The target is a DUF985 domain-containing protein from Microbacteriaceae.

Target sequence: MSSDTPPAVPPSASPDTPPVPGQVARRTVSGEVIEWLDVPARAEALGLEPHPEGGWYRRTWTSPITVPFGDSTRPGATLIHFLLPPGEASAWHRVESDEIWLWHGPDPLVLELGGHGESPVSPSDDESTQEQPDVFRILLGGGAGTLLGEAAQGLIPGGVWQRTLPSDGETLVSCVVSPGFSFDDFTLAE

Starting minibinder sequence: MTLLEQLIKLYKKHKNNDGNLRWLIEALVYNFGLDFDPKKADSMSTKELQAVVEKLIAEAEAL

Predicted complex (target, then binder):
């Protein structure tokens, strides 16, 4: 008596089906798949999902206080975990509220601020770009025990373009947005 | 290079550019917790902006 084994894995022909079981999708704000990703161990431990800008996040708190915001209202603040695994970076983006990055390690992270323009700018020696503001960098890290000018906090005014530089390190931060974050105000430069 | 050193360098490089001066004021106030409303910079002349940036740099250096 022989027994037939059923076919193994269902095909991954659907755009919503991962090519490898257990992968998750990074999606645009409108829900389109950008890429399929293995879940990093720390993202699994913290229950994080891919962010459209890059990295992995979860909303951990929404203030019960509300404040006016243009013609609508927002929470007074929102808070996320935000993980950047090795090889990932937050792409150039802006939000209309102030944002605070709070470093948790283990590795340092370079946060780059690109001003208020219609598009971000990187540091440049090209004098032909005179109407673009210069950028600056905040090295997020432990501060204590280093001479490199690390800051545990980075503050980005609302409307300022922001990104992280790529690295081989892993960094967890908390991000506070006040008034609270909405994807309605989120802009990627891509 | 520290954030303050970067901001001082940018000020010296661009001290006659009003857009960069207002951006520097905002960066100084936000990241050093300084007591100045950046919106007041919107109506200032170049010389007024330079005076504010220099005052804020001195305050940040004293921290």
């Amino acid at each position: 008596m022989s027994s037939d084994t059923p076919p193994a894995v269902p095909p991954s022909a659907s755009p919503d089906t991962p090519p490898v079981p257990g992968q998750v999708a990074r999606r645009t704000v409108s829900g389109e798949v950008i890429e399929w990703l293995d879940v990093p161990a720390r993202a699994e431990a913290l229950g994080l999902e891919p962010h459209p800008e890059g990295g992995w996040y979860r909303r951990t708190w929404t203030s019960p206080i509300t404040v006016p915001f243009g013609d609508s209202t927002r929470p007074g603040a929102t808070l996320i975990h935000f993980l950047l695994p090795p090889g990932e970076a937050s792409a150039w983006h802006r939000v209309e509220s102030d944002e605070i990055w709070l470093w948790h390690g283990p590795d340092p992270l370079v946060l780059e601020l690109g001003g208020h323009g219609e598009s971000p700018v990187s540091p440049s020696d090209d004098e032909s770009t005179q109407e673009q503001p210069d950028v600056f960098r905040i090295l997020l890290g432990g501060g204590a025990g280093t001479l490199l000018g690390e800051a545990a906090q980075g503050l980005i005014p609302g409307g300022v373009w922001q990104r992280t530089l790529p690295s081989d390190g892993e960094t967890l931060v908390s991000c506070v947005v006040s008034p609270g974050f909405s994807f309605d105000d989120f802009t990627l430069a891509e | 290079m520290t954030l303050l050193e970067q901001l001082i360098k940018l000020y010296k490089k661009h001290k006659n550019n009003d857009g960069n001066l207002r951006w520097l004021i905002e960066a100084l106030v936000y990241n050093f917790g300084l007591d100045f409303d950046p919106k007041k910079a919107d109506s200032m002349s170049t010389k007024e902006l330079q005076a504010v940036v220099e005052k804020l740099i001195a305050e940040a250096e004293a921290l």

Every structure and outcome here is a computational prediction, not a measurement.

## Trial 1: E26R

Binder residue E26, on helix 2, hydrogen-bonds to the target's H116 and rests against both H116 and P157. This trial replaces it with arginine. The E26R variant should bind the target far less tightly than the working design, which for now is the starting sequence. No reliable bound arrangement emerges. Arginine is longer, oppositely charged and unable to accept a hydrogen bond as glutamate does, so it probably makes a poor partner for H116.

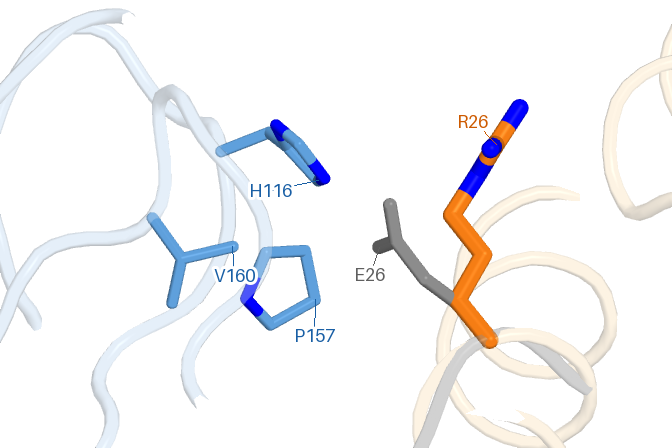
E26R overlaid on the earlier design's pose, with the old side chain in gray, the new one in orange, and target residues H116, P157 and V160 in blue. In every panel, a dashed line is a polar contact in that particular model; a bond that most other predictions lack is treated as absent in the text.

## Trial 2: L3E/N31M

On the binder's helix 1, L3 lies against target residues F136 and I138. On helix 2, N31 hydrogen-bonds to the backbone of the target's L155. Here's my read on L3E/N31M: probably a large loss in predicted affinity. The binder can't be placed with confidence. Glutamate brings a charge to a hydrophobic patch, and methionine lacks asparagine's hydrogen-bonding amide, so either change could be responsible.

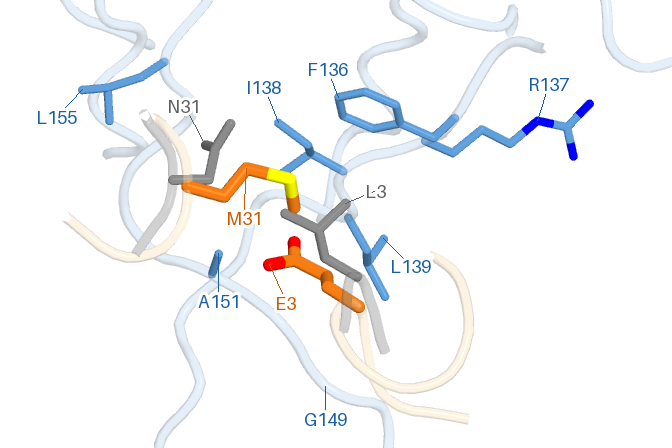
L3E/N31M overlaid on the earlier pose, near target residues F136, I138 and L155.

## Trial 3: E26I

Isoleucine, branched and nonpolar, takes the place of the binder glutamate that meets the target's H116 and P157. Against the target, the E26I variant is predicted to perform far worse than the working design. There is no trustworthy complex to inspect, but isoleucine's side chain can't hydrogen-bond to H116. Together with E26R, this suggests that the position needs glutamate's chemistry as well as its bulk.

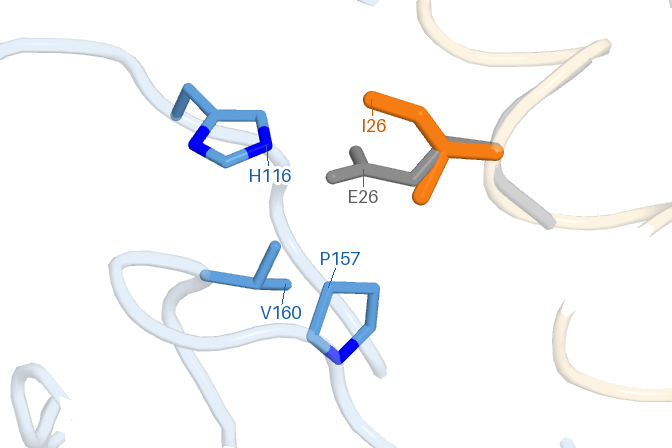
E26I on the earlier pose, beside target residues H116, P157 and V160.

## Trial 4: N31G

Glycine removes the side chain that the binder's N31 uses to reach the target backbone at L155. Introduced into the working design, N31G produces a large loss in computed binding, and the binder's position becomes uncertain. The missing hydrogen bond is a plausible cause. Glycine's flexibility may also loosen helix 2.

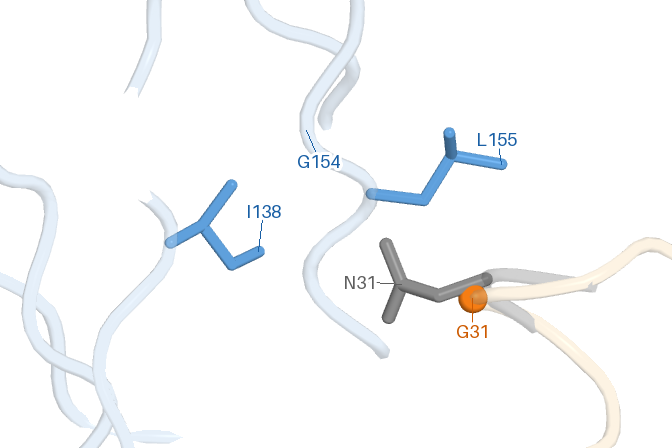
N31G on the earlier pose, with target residues I138, G154 and L155.

## Trial 5: W23N

The binder's W23, on helix 2, spreads its rings across target residues L113, G115, F136 and V160 and hydrogen-bonds to the backbone of D134. Here it becomes asparagine. The W23N variant is expected to bind much less tightly than the working design. It yields no convincing complex. Asparagine can still donate a hydrogen bond, but it is probably too small and polar to cover this hydrophobic surface.

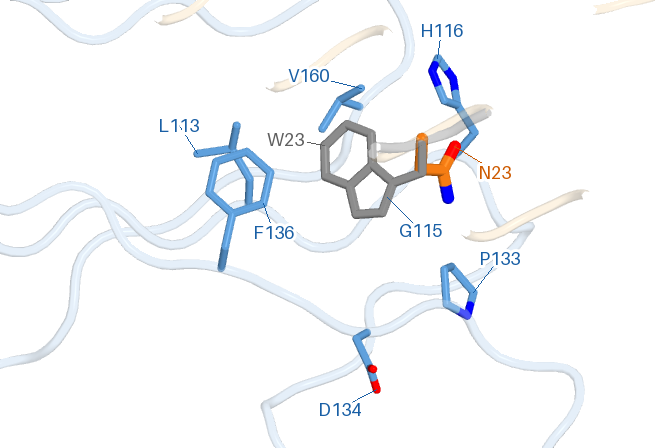
W23N on the earlier pose, among target residues L113, G115, D134, F136 and V160.

## Trial 6: Y30R

Further along helix 2, the binder's Y30 hydrogen-bonds to the target's D98 and nestles against D98, L155, I156 and P157. My read on Y30R: probably a steep drop in predicted affinity. How this variant would sit on the target is unresolved. Arginine could in principle pair with D98, but its flexible, charged side chain is likely a poor substitute for a flat ring against the nonpolar neighbors.

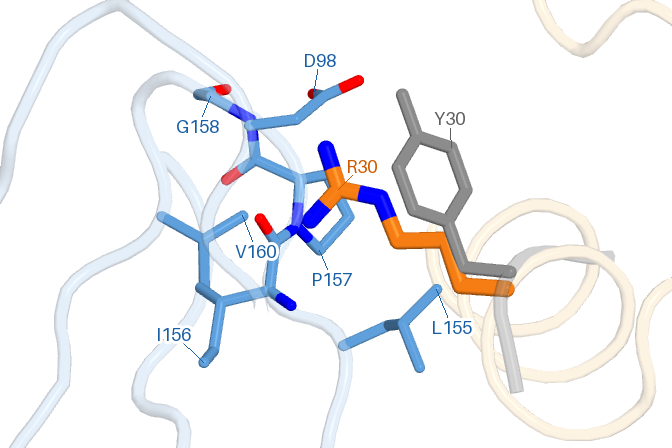
Y30R on the earlier pose, with target residues D98, L155, I156 and P157.

## Trial 7: L10R/N31V

Arginine replaces the binder's L10, which leans on the target's D134 from helix 1, while valine replaces N31, the hydrogen-bond partner of the target's L155. The L10R/N31V variant is predicted to perform much worse against the target than the working design. With no dependable pose, there is no evidence of a salt bridge to D134. Valine gives up the amide, as the other changes at position 31 do, though the bulky arginine may share the blame.

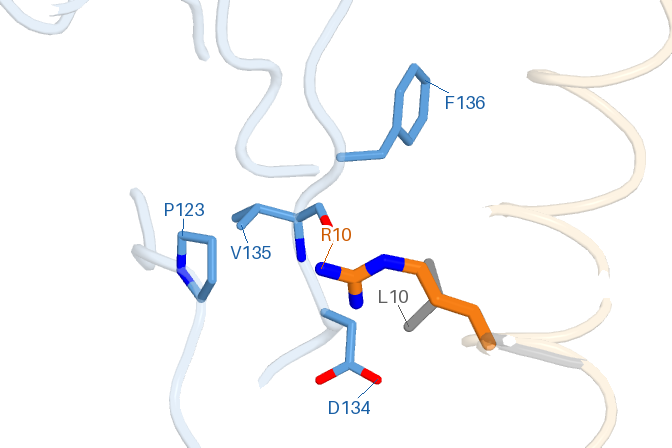
The L10R change on the earlier pose, near target residues D134, V135 and F136.

## Trial 8: W23T/Y30A

This trial changes two binder aromatics: W23, which covers the target's patch around L113 and F136, and Y30, which spans the target's D98 and L155 to P157. Introduced into the working design, W23T/Y30A produces a heavy loss in modelled binding. The binder finds no clear seat on the target. Stripping both rings probably removes too much packing surface, although their separate costs can't be read here.

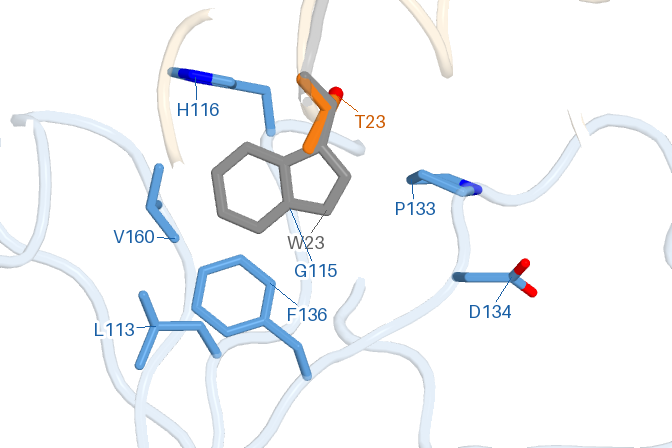
The W23T change on the earlier pose, with target residues L113, G115, F136 and V160.

## Trial 9: Q6D

The binder's Q6, on helix 1, hydrogen-bonds to the backbone of the target's R137. Here it becomes aspartate. The Q6D variant is expected to bind far less tightly than the working design. Its placement is too uncertain to assign contacts. Aspartate is shorter than glutamine and has no amide to donate a hydrogen bond, so it may fail to make the backbone link.

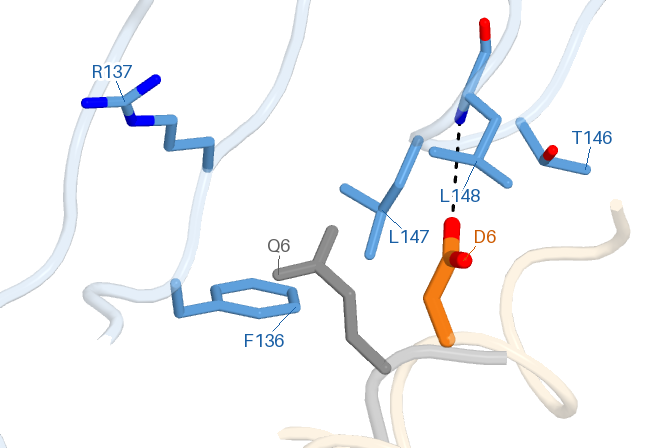
Q6D, with target residues F136, R137 and T146 to L148.

## Trial 10: L7A/W23F

The binder's L7, on helix 1, rests on the target's F136. Its W23 also touches F136, along with L113, G115 and V160, and bonds to the D134 backbone. Here's my read on L7A/W23F: probably a large gain in predicted affinity. Both changes enter the working design.

A7 only grazes F136, while F23 keeps tryptophan's packing partners and gives up the hydrogen bond. Elsewhere, the binder's Q6 now lies against F136 and its N31 against the target's L155. Smaller side chains may let both helices settle closer, but neither change can be credited alone.

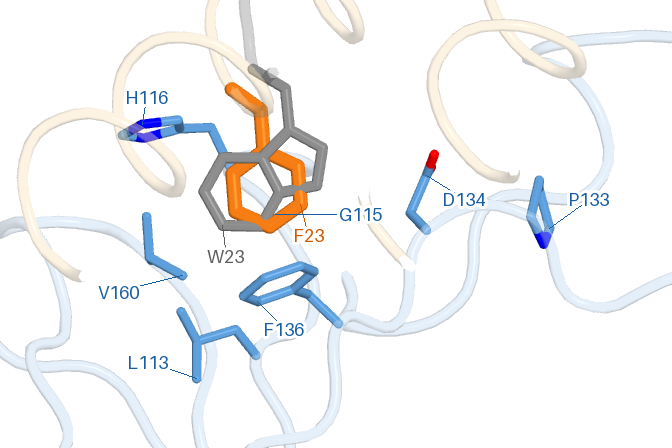
The W23F change, among target residues L113, G115, D134, F136 and V160.

## Trial 11: G19E

The binder's G19, early in helix 2, makes no lasting contact with the target. Glutamate adds a charged side chain there. Against the target, the G19E variant is predicted to perform on par with the working design, so glycine stays. E19 just brushes the target's H116, probably too lightly to matter.

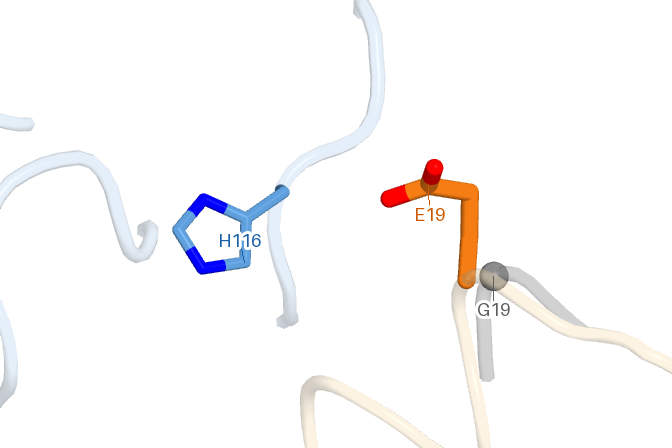
G19E beside target residue H116.

## Trial 12: A27V

The binder's A27 faces the target's F136 from helix 2, and valine enlarges it by two methyl groups. Introduced into the working design, A27V produces a gain in predicted binding and is carried forward. V27 still meets F136, the binder's L24 now joins it there, and F23 extends its contact to the target's G114. The extra nonpolar bulk seems to make a snugger fit around the F136 ring.

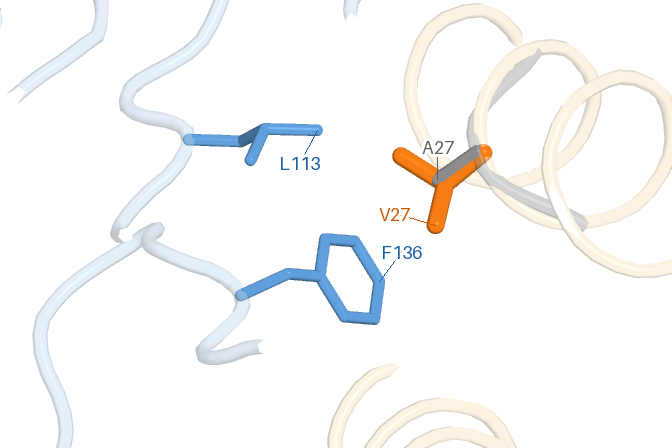
A27V, with target residues L113 and F136.

## Trial 13: A7K/E26T

Lysine replaces the binder's A7, which skims the target's F136, and threonine replaces E26, the partner of the target's H116 and P157. The A7K/E26T variant is expected to bind much less tightly than the working design. No credible complex results. Threonine may be too short to reach H116, consistent with the other losses at position 26, but lysine could also crowd F136.

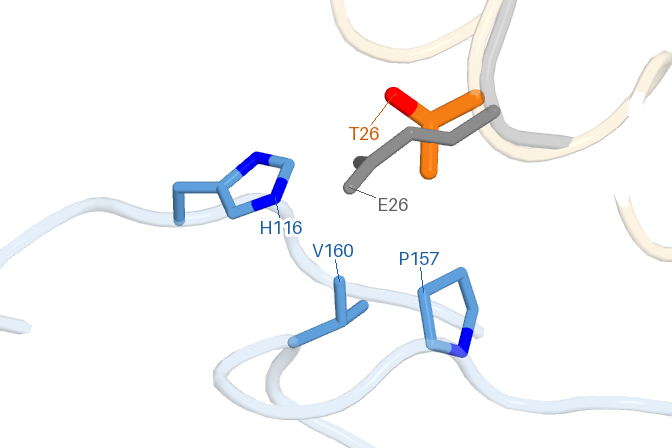
The E26T change, beside target residues H116, P157 and V160.

## Trial 14: L10S

In the working design, the binder's L10 sits against the target's F136. Serine makes this position small and polar. My read on L10S: probably a gain in predicted affinity, and the working design takes it on.

S10 hydrogen-bonds to the target's D134 and touches both D134 and F136. The binder's N20 also recovers the bond to the D134 backbone that it has in the starting design. A small hydroxyl group likely suits this border between a charged residue and an aromatic ring.

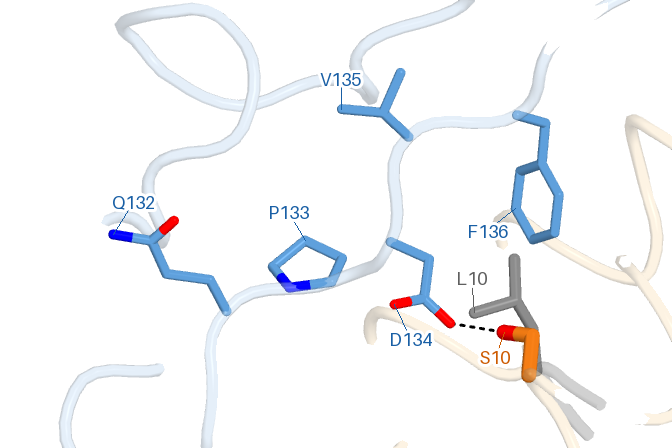
L10S, with target residues Q132 to F136.

## Trial 15: L3A

Alanine shortens the binder's L3, which contacts the target's F136 and I138. The L3A variant is predicted to perform worse against the target than the working design, so leucine stays. A3 still touches F136 but no longer reaches I138, and the binder's S10 loses its contact with F136. Leucine's length probably helps anchor this end of helix 1.

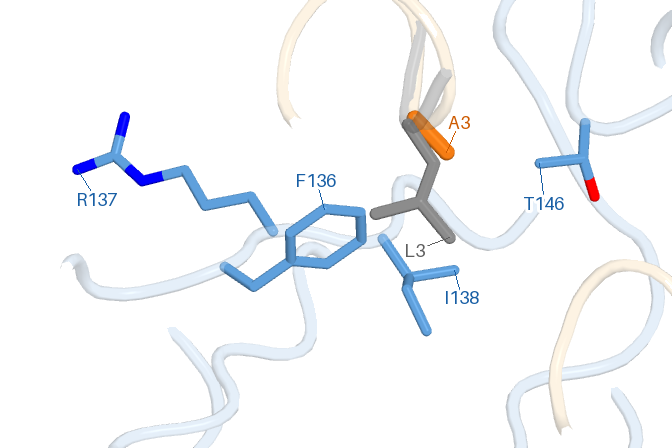
L3A near target residues F136, R137, I138 and T146.

## Trial 16: D18E

The binder's D18, at the start of helix 2, has no consistent partner on the target. Glutamate keeps its charge and adds a little length. Introduced into the working design, D18E produces essentially no net change in computed binding and isn't kept. E18 doesn't engage the target either, which likely explains the tie.

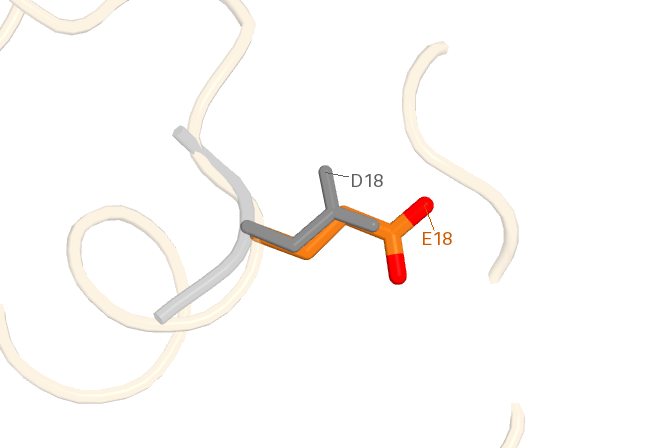
D18E, with no target residue close enough to be drawn.

## Trial 17: N17D

In the loop between helices 1 and 2, the binder's N17 hydrogen-bonds to the backbone of the target's E131. Aspartate has a similar shape but a negative charge. The N17D variant is expected to bind about as well as the working design, which keeps asparagine. D17 loses the bond and makes only glancing contact with the target's E131 and Q132, suggesting that this loop-to-loop link contributes little.

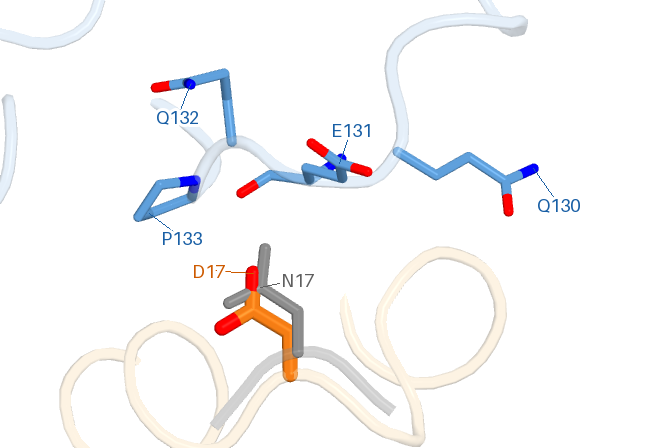
N17D, with target residues Q130 to P133.

## What this target wants

The best design overall carries L7A/L10S/W23F/A27V. It has a confidently modelled interface and is predicted to bind far better than the starting sequence.

Final sequence: MTLLEQAIKSYKKHKNNDGNLRFLIEVLVYNFGLDFDPKKADSMSTKELQAVVEKLIAEAEAL

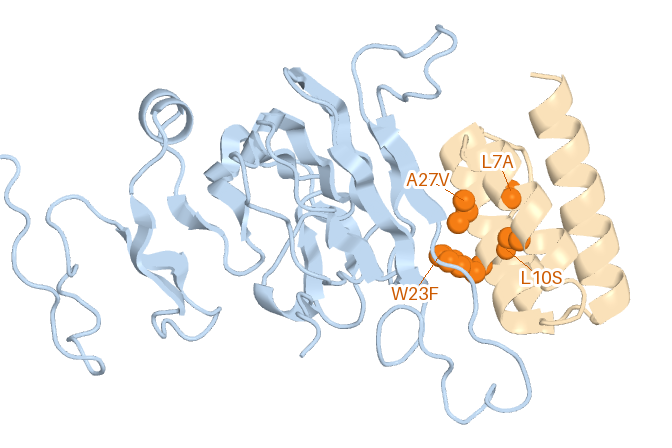
The whole final complex, with the target in pale blue, the binder in pale orange and the side chains that differ from the start as orange spheres.

The predictions favor a closely fitted nonpolar cluster around the target's F136, supplied by the binder's L3, F23, L24 and V27. Size needs tuning at each position: leucine does better than alanine at 3, and valine better than alanine at 27. Position 23 appears to need an aromatic ring, with phenylalanine there and alanine at 7 the best pairing tried.

Around that cluster, the favored side chains make specific hydrogen bonds. The binder's S10, E26 and Y30 pair with the target's D134, H116 and D98, respectively, and Y30 also lays its ring against L155 to P157. The amides of the binder's Q6 and N31 reach the target backbone at R137 and L155. The changes tried at binder positions 17 to 19 make little difference.

The predictions argue against giving up the rings at 23 and 30, trimming L3, or replacing Q6, E26 or N31 with side chains that can't make the same hydrogen bonds.